Student: The target is transcription factor bHLH121-like isoform X2 from Gossypium hirsutum: MDHQWKPNDFSMPAAADLDPSNPEPRQRQEMEATDPIAARKVQKADREKLRRDKLNEQFVELGNTLDPDRPKNDKVTILVDTTQMLKDLTVEVNRLRAECSSLTEESRELTQEKNEL

The starting design is a 65-residue minibinder: MSRSRRAKRRAKRILRRIKRILEEGGGNPEIQKFIRLIEILMEIVDDMDDDDDEVLEIIIEILSI

The predicted pose of the binder on its target:
Amino acid sequence: MDHQWKPNDFSMPAAADLDPSNPEPRQRQEMEATDPIAARKVQKADREKLRRDKLNEQFVELGNTLDPDRPKNDKVTILVDTTQMLKDLTVEVNRLRAECSSLTEESRELTQEKNEL
Amino acid sequence: MSRSRRAKRRAKRILRRIKRILEEGGGNPEIQKFIRLIEILMEIVDDMDDDDDEVLEIIIEILSI
């Protein structure tokens, strides 16, 4: 099909480019959009890399916050340790909150008794 | 609606609940550190994809126990 207009274009096969798993069964017979399809796949791969790079940075920050002296590298271990620590801390905060509320009420009652003297 | 998107919403809901509980602990620097950890963890959950569903389920299971 390379007859009168081949200098400009884009004869790239769309299906063999970026490691496609299973082809869509509908409309892949139109070949005129080879370059836009390749551009879209490159843009998709760039967005995926940015997402993974950001995710890795967030895991590094998480590990450094947990244990700055010996940060772990295993993402599952980091998540499990962080999540367990947050759960344990939440229980302790709820206990302390109840104690503080009780002490605050006692202080208010004592102040009122003093003012009546 | 994606299964991953539903799991992300569930995980973030639990994390926001924990964050509110910790914020009632006041300005304690240790508690502020853990509030920051929750914020980072919510960003990690937002950035996860369908391939990360196993990790999301681990987070949800730990937080639910």

Where do they meet?

Tutor: Every structure and effect here comes from a model's assessment of the predicted interface, not from measurement. The target offers a helical, hydrophobic strip running from Leu55 through Leu62 and Leu86 to Leu89, with Arg51 and Lys54 at one end and Arg97 at the other. The binder's second helix lays Phe34, Leu37, Ile38, Ile40 and Ile44 along it. Its first helix reaches target Arg97, and its third covers target Leu79, Val80 and Thr83.

Student: Call the best design so far the parent. What do the binder swaps I38L/I44H do?

Tutor: Predicted affinity is lower. Ile38 rested on target Leu86, and Ile44 on target Leu55, Gln58 and Phe59. A polar histidine may suit that greasy patch poorly, but the model cannot place this design reliably, so its contacts are unknown.

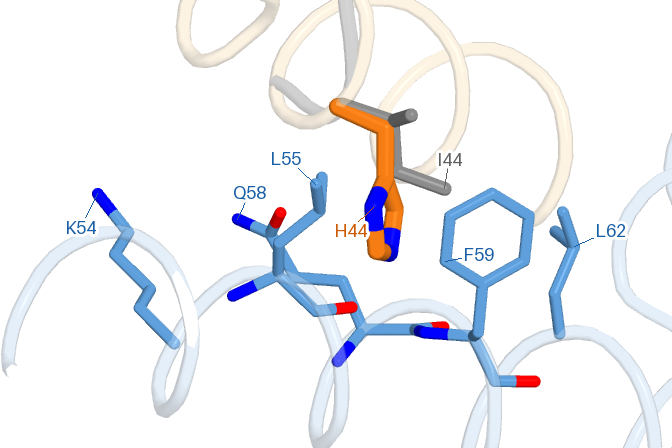
I44H overlaid on the parent's pose near target Leu55, Gln58 and Phe59, with the old side chain gray, the new orange and target residues blue. Here and below, any dashes link polar atoms that lie close in one sampled model; the description keeps to bonds found in a majority of the models.

Student: And K33F/F34L?

Tutor: Predicted affinity is about the same, so the parent stays. Phe33 still touches target Thr65 but lacks lysine's hydrogen bond to its backbone. Leu34 keeps target Leu86 and Leu89 while losing Met85. Contacts also shift along the binder's first helix, perhaps offsetting these losses.

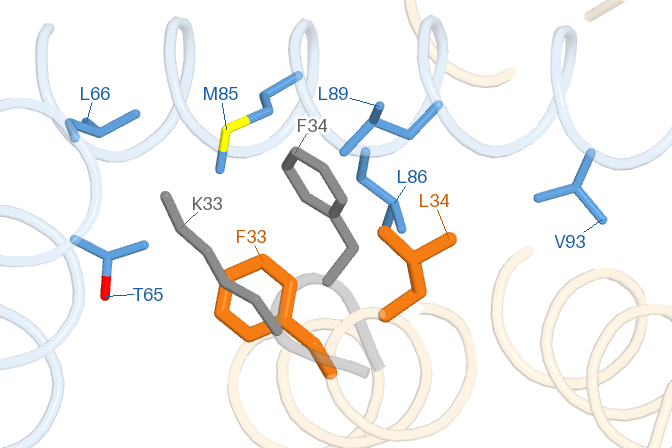
K33F/F34L beside target Thr65, Met85, Leu86 and Leu89.

Student: What about I21E/D49N?

Tutor: This design is more likely to bind, by the model, and becomes the parent. Position 21 trades packing against target Thr90 and Val93 for a salt bridge to target Arg97. In the binder's loop, Asn49 replaces a salt bridge to target Arg51 with a hydrogen bond and removes a negative charge near target Glu48. Either swap could improve the charge match.

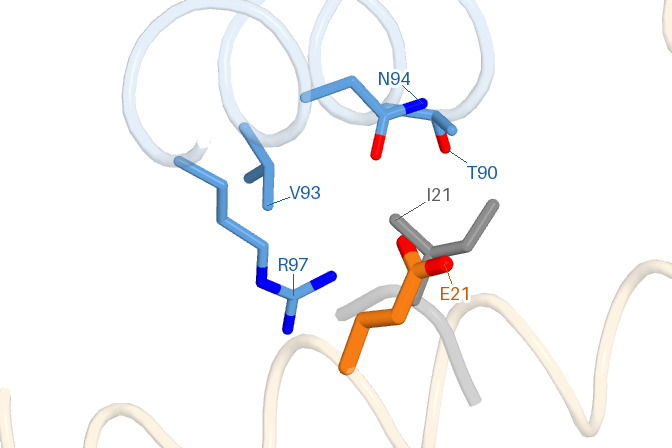
I21E near target Thr90, Val93 and Arg97.

Student: How does E21K/F34W fare?

Tutor: It has lower predicted affinity. Lys21 hydrogen-bonds to target Asn94, but puts a positive charge beside target Arg97, where the salt bridge was. Trp34 keeps target Met85 and Leu89 and loses Leu86. Repulsion and an oversized ring are both plausible causes.

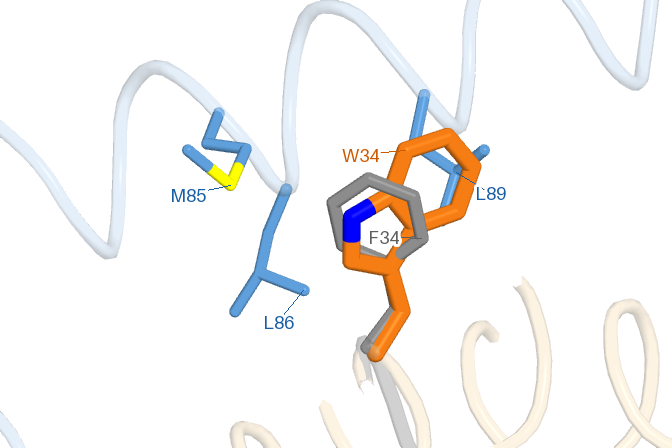
F34W with target Met85, Leu86 and Leu89.

Student: I18T/E43N?

Tutor: Predicted affinity hardly moves. Before and after, binder position 18 only grazes target Thr90, and position 43 target Gln58, so there is probably little to lose.

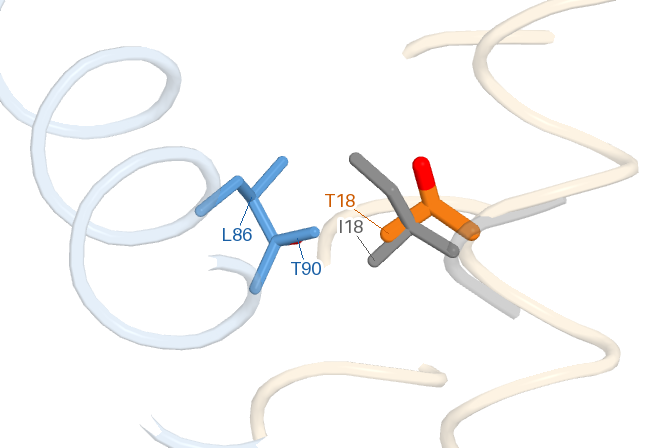
I18T near target Leu86 and Thr90.

Student: What happens with R36F/I59M?

Tutor: Binding is less likely, by the model. Arg36 paired with target Glu61 and leaned on target Thr65, whereas Phe36 scarcely reaches either. Met59 touches target Leu79 as isoleucine did. Binder Lys33 and Leu37 also lose contacts, which suggests a less well seated second helix.

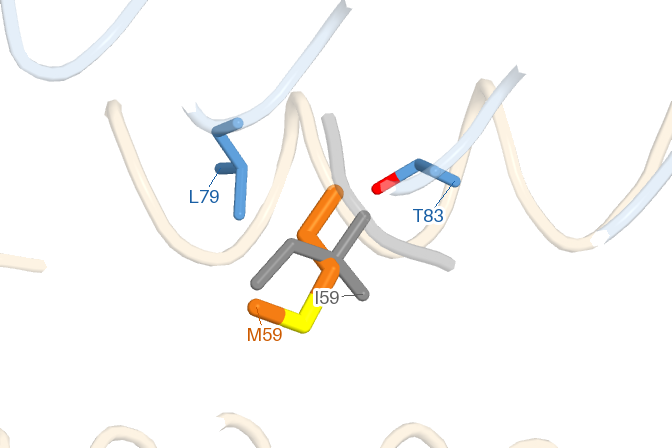
I59M beside target Leu79 and Thr83.

Student: And L15F/I18V, in the first helix?

Tutor: Predicted affinity is lower. Old and new side chains alike merely brush target Leu86 and Thr90, so the contacts don't explain the drop.

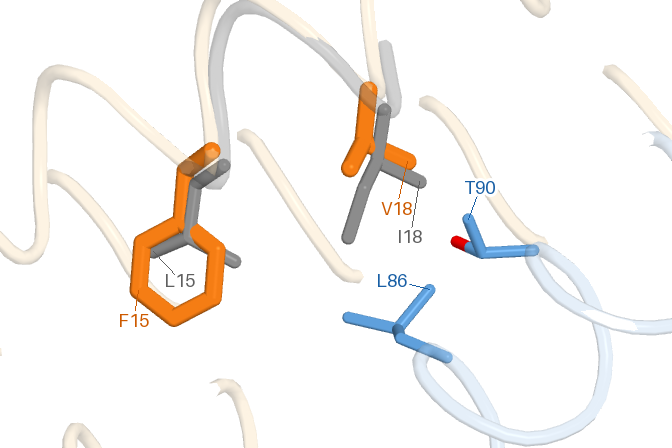
L15F/I18V near target Leu86 and Thr90.

Student: What about I38S/E43P?

Tutor: Predicted affinity is far lower. Ser38 still meets target Leu86, but offers it a small polar group instead of a hydrophobic one. Position 43 remains peripheral, yet proline lacks the backbone hydrogen a helix needs. Distortion of the second helix could explain why binder Lys33 and Arg36 lose their bonds to the target.

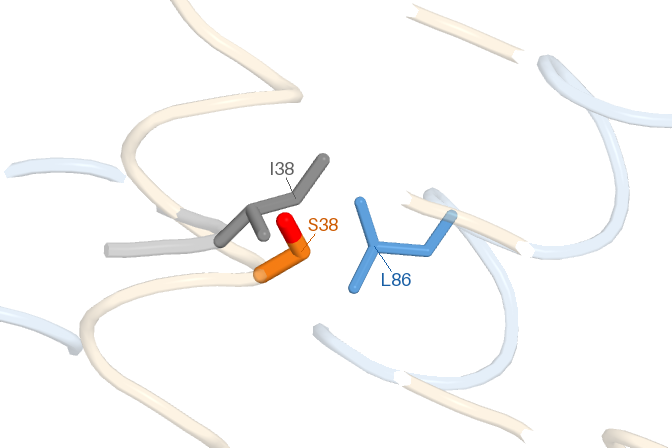
I38S beside target Leu86.

Student: E24A/L41I?

Tutor: The model makes this design less likely to bind. Ala24 gives up a salt bridge to target Arg97. Ile41 sits closer to target Leu62 and Thr82 than leucine did, so added contact is no guarantee. The missing charge or isoleucine's different branching could be responsible.

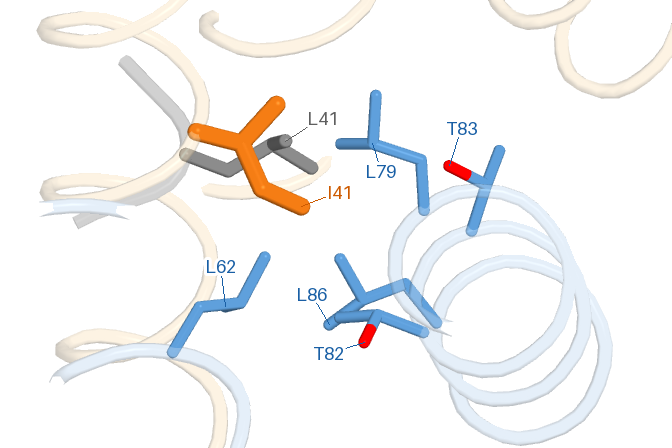
L41I among target Leu62, Leu79, Thr82 and Leu86.

Student: How about V55P/I59M, in the third helix?

Tutor: Predicted affinity is higher, and both swaps carry forward. Pro55 largely withdraws from target Leu79, while Met59 keeps that contact and adds target Thr83. Proline is often tolerated near a helix's start, and flexible methionine may adapt to the surface. Since I59M also appeared in a poorer design, its value may depend on its partner.

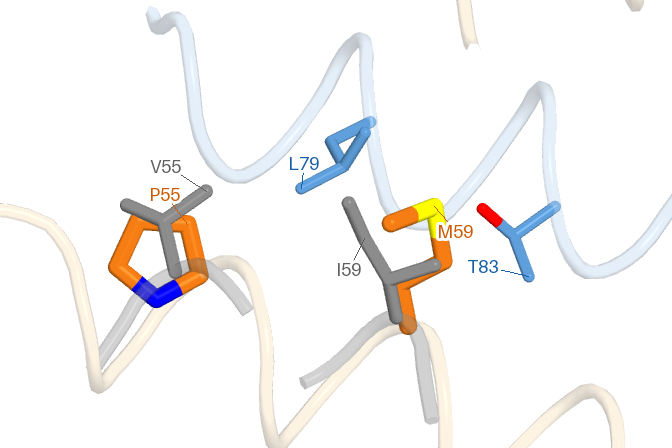
V55P/I59M beside target Leu79 and Thr83.

Student: What does R36Q/E43N do?

Tutor: It leaves predicted affinity essentially unchanged. Gln36 stays against target Thr65 without the salt bridge to target Glu61, and position 43 still just skims target Gln58. That bridge therefore looks dispensable.

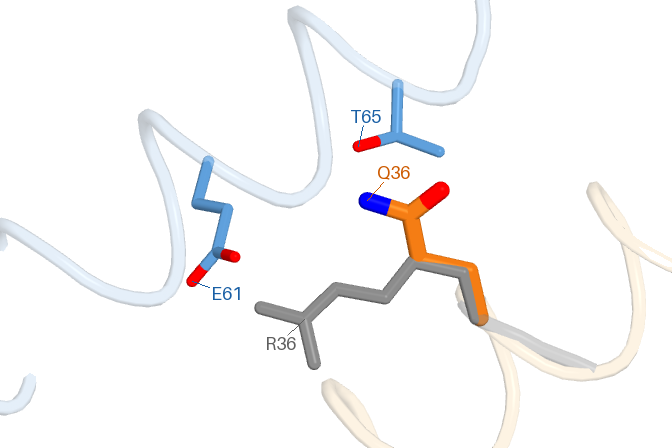
R36Q with target Glu61 and Thr65.

Student: And F34W/L37M?

Tutor: Predicted affinity comes out lower. Trp34 retains target Met85, Leu86 and Leu89 this time, while Met37 exchanges target Thr82 for Leu62. Nearby, binder Lys33 lets go of target Leu66. The larger ring or the longer chain may disturb the local fit.

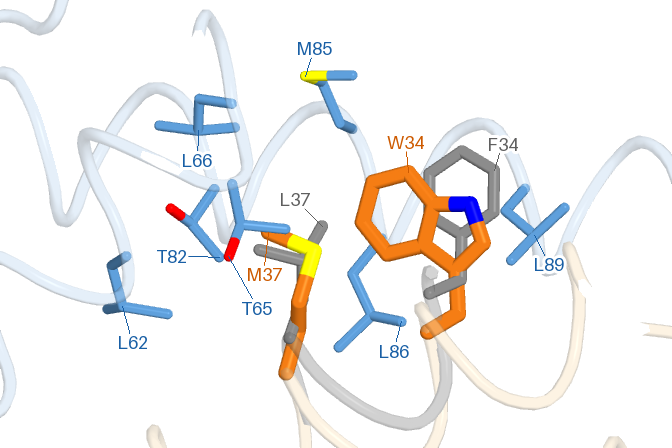
F34W/L37M among target Leu62, Thr65, Leu66, Met85, Leu86 and Leu89.

Student: What about L41A/I62M?

Tutor: This design is far less likely to bind, by the model. In the current parent, Leu41 nestles against target Leu62 and Thr82, whereas alanine makes no lasting contact. Met62 keeps target Val80, Thr83 and Gln84 but loses Lys87. A cavity at binder position 41 is a reasonable suspect, though the swaps aren't separated.

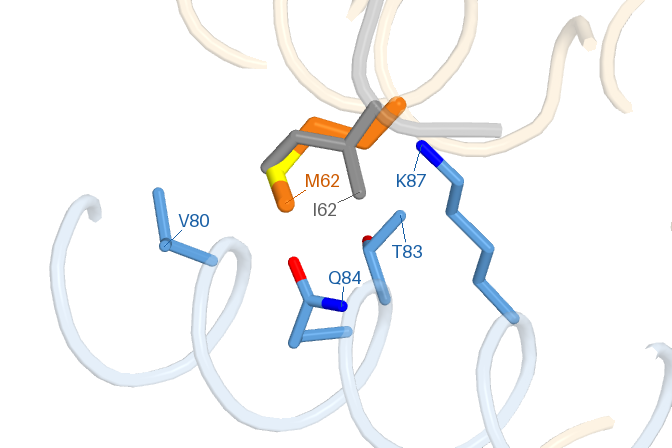
I62M beside target Val80, Thr83, Gln84 and Lys87.

Student: L15I/F34Y?

Tutor: Predicted affinity is lower. Position 15 loses its faint touch on target Leu86. Tyr34 loses that residue too, and binder Leu41 comes away from target Leu62 and Thr82. Tyrosine's added hydroxyl may fit badly on this hydrophobic surface.

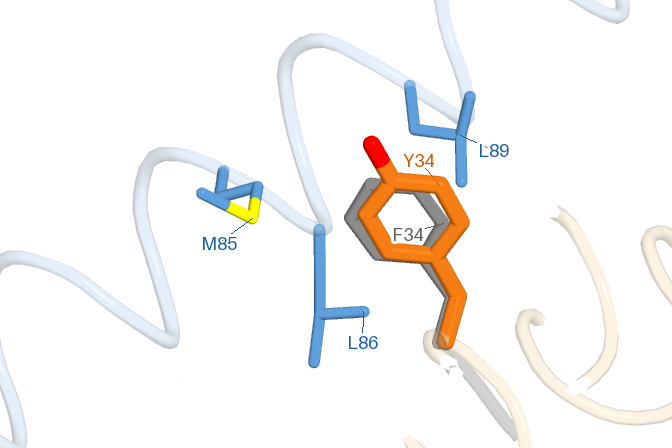
F34Y with target Met85, Leu86 and Leu89.

Student: How does I18R/L41Y fare?

Tutor: Binding is much less likely, by the model, which finds no dependable arrangement for the pair. Ile18 was only marginally near target Thr90, while Leu41 filled the space by target Leu62 and Thr82. Tyrosine may be too bulky there, although the new arginine could contribute.

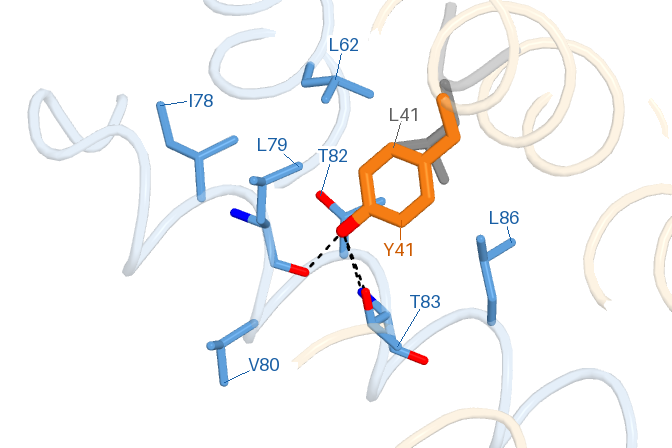
L41Y among target Leu62, Leu79, Thr82 and Leu86.

Student: And L22I/I62R?

Tutor: Predicted affinity holds about level. Ile22 preserves the contact with target Leu89. Arg62 packs less widely than isoleucine, but keeps target Val80 and hydrogen-bonds to target Gln84, which may compensate at this partly polar patch.

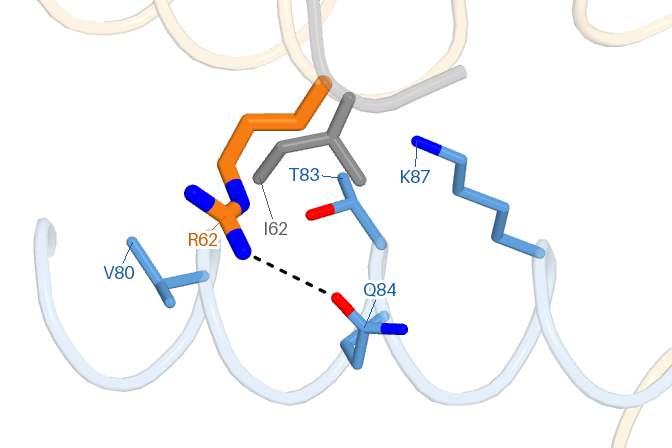
I62R beside target Val80, Thr83, Gln84 and Lys87.

Student: What happens with M48F/I65A?

Tutor: Predicted affinity is higher, making this the new parent. In the binder's loop, Met48 hardly reached target Arg51 and Phe59, whereas Phe48 settles against target Leu55, plausibly extending the hydrophobic cover. At the binder's tip, Ala65 holds target Lys87 through a backbone hydrogen bond in place of isoleucine's packing. Either swap could supply the gain.

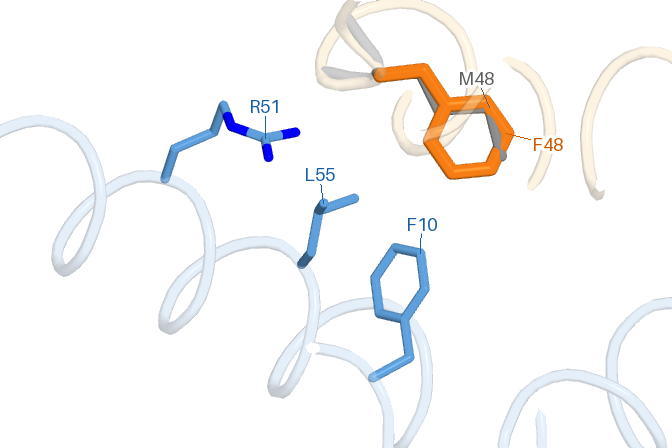
M48F near target Phe10, Arg51 and Leu55, with the old binder overlaid on the new pose.

Student: What about L22F/E30A?

Tutor: By the model, it is about as likely to bind as the parent. Phe22 meets target Leu89 just as leucine did, and position 30 has no stable contact either way. Binder Phe34 slips off target Leu86 without an evident net cost.

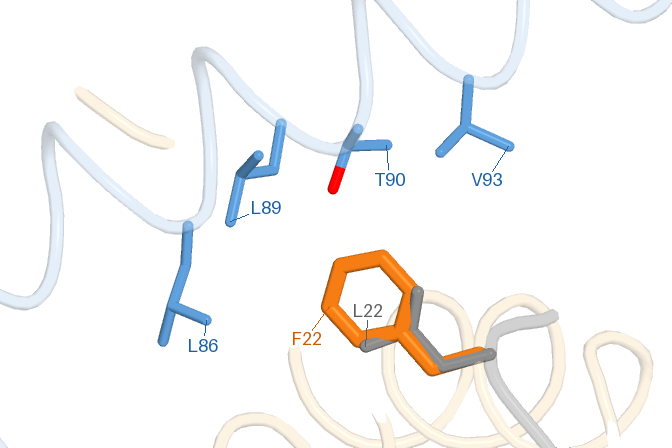
L22F near target Leu86, Leu89 and Val93.

Student: And L22F/D47E?

Tutor: There is no real change in predicted affinity. Phe22 again lies against target Leu89. Glu47 loses aspartate's hydrogen bond to target Gln58 but keeps the salt bridge to target Lys54 and the backbone bond to target Arg51, so either acid seems to serve.

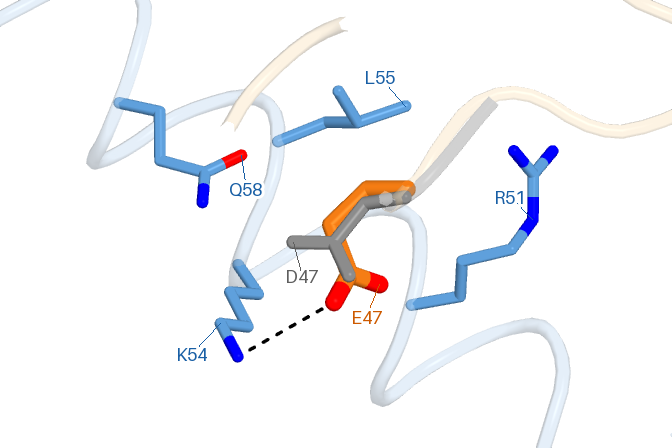
D47E with target Arg51, Lys54, Leu55 and Gln58.

Student: Which design is best overall?

Tutor: The one carrying I21E/M48F/D49N/V55P/I59M/I65A, whose predicted affinity is far higher than the starting design's: MSRSRRAKRRAKRILRRIKRELEEGGGNPEIQKFIRLIEILMEIVDDFNDDDDEPLEIMIEILSA

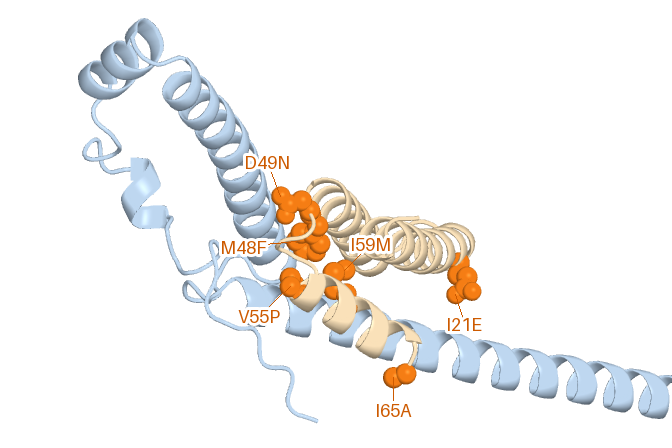
The final complex, with the target pale blue, the binder pale orange and side chains that differ from the start as orange spheres.

Student: So what does this target want from a binder?

Tutor: The predictions favor an intact second helix with hydrophobic Phe34, Leu37, Ile38, Ile40, Leu41 and Ile44 along the target's leucine-rich strip. Binder Phe48 extends that face to target Leu55, while binder Met59, Ile62 and Leu63, following Pro55, cover the patch around target Leu79 and Thr83.

At the ends, they favor acids at binder positions 21 and 24 near target Arg97, an acid at 47 for target Lys54, and neutral Asn49 near target Glu48 and Arg51. Binder position 22 accepts several hydrophobic shapes, and 62 tolerates arginine.

Because the swaps come in pairs, individual preferences remain inferences. Still, the predictions argue against tryptophan or tyrosine at binder position 34, polar residues at 38 or 44, much smaller or larger residues at 41, a positive charge at 21, and proline within the second helix.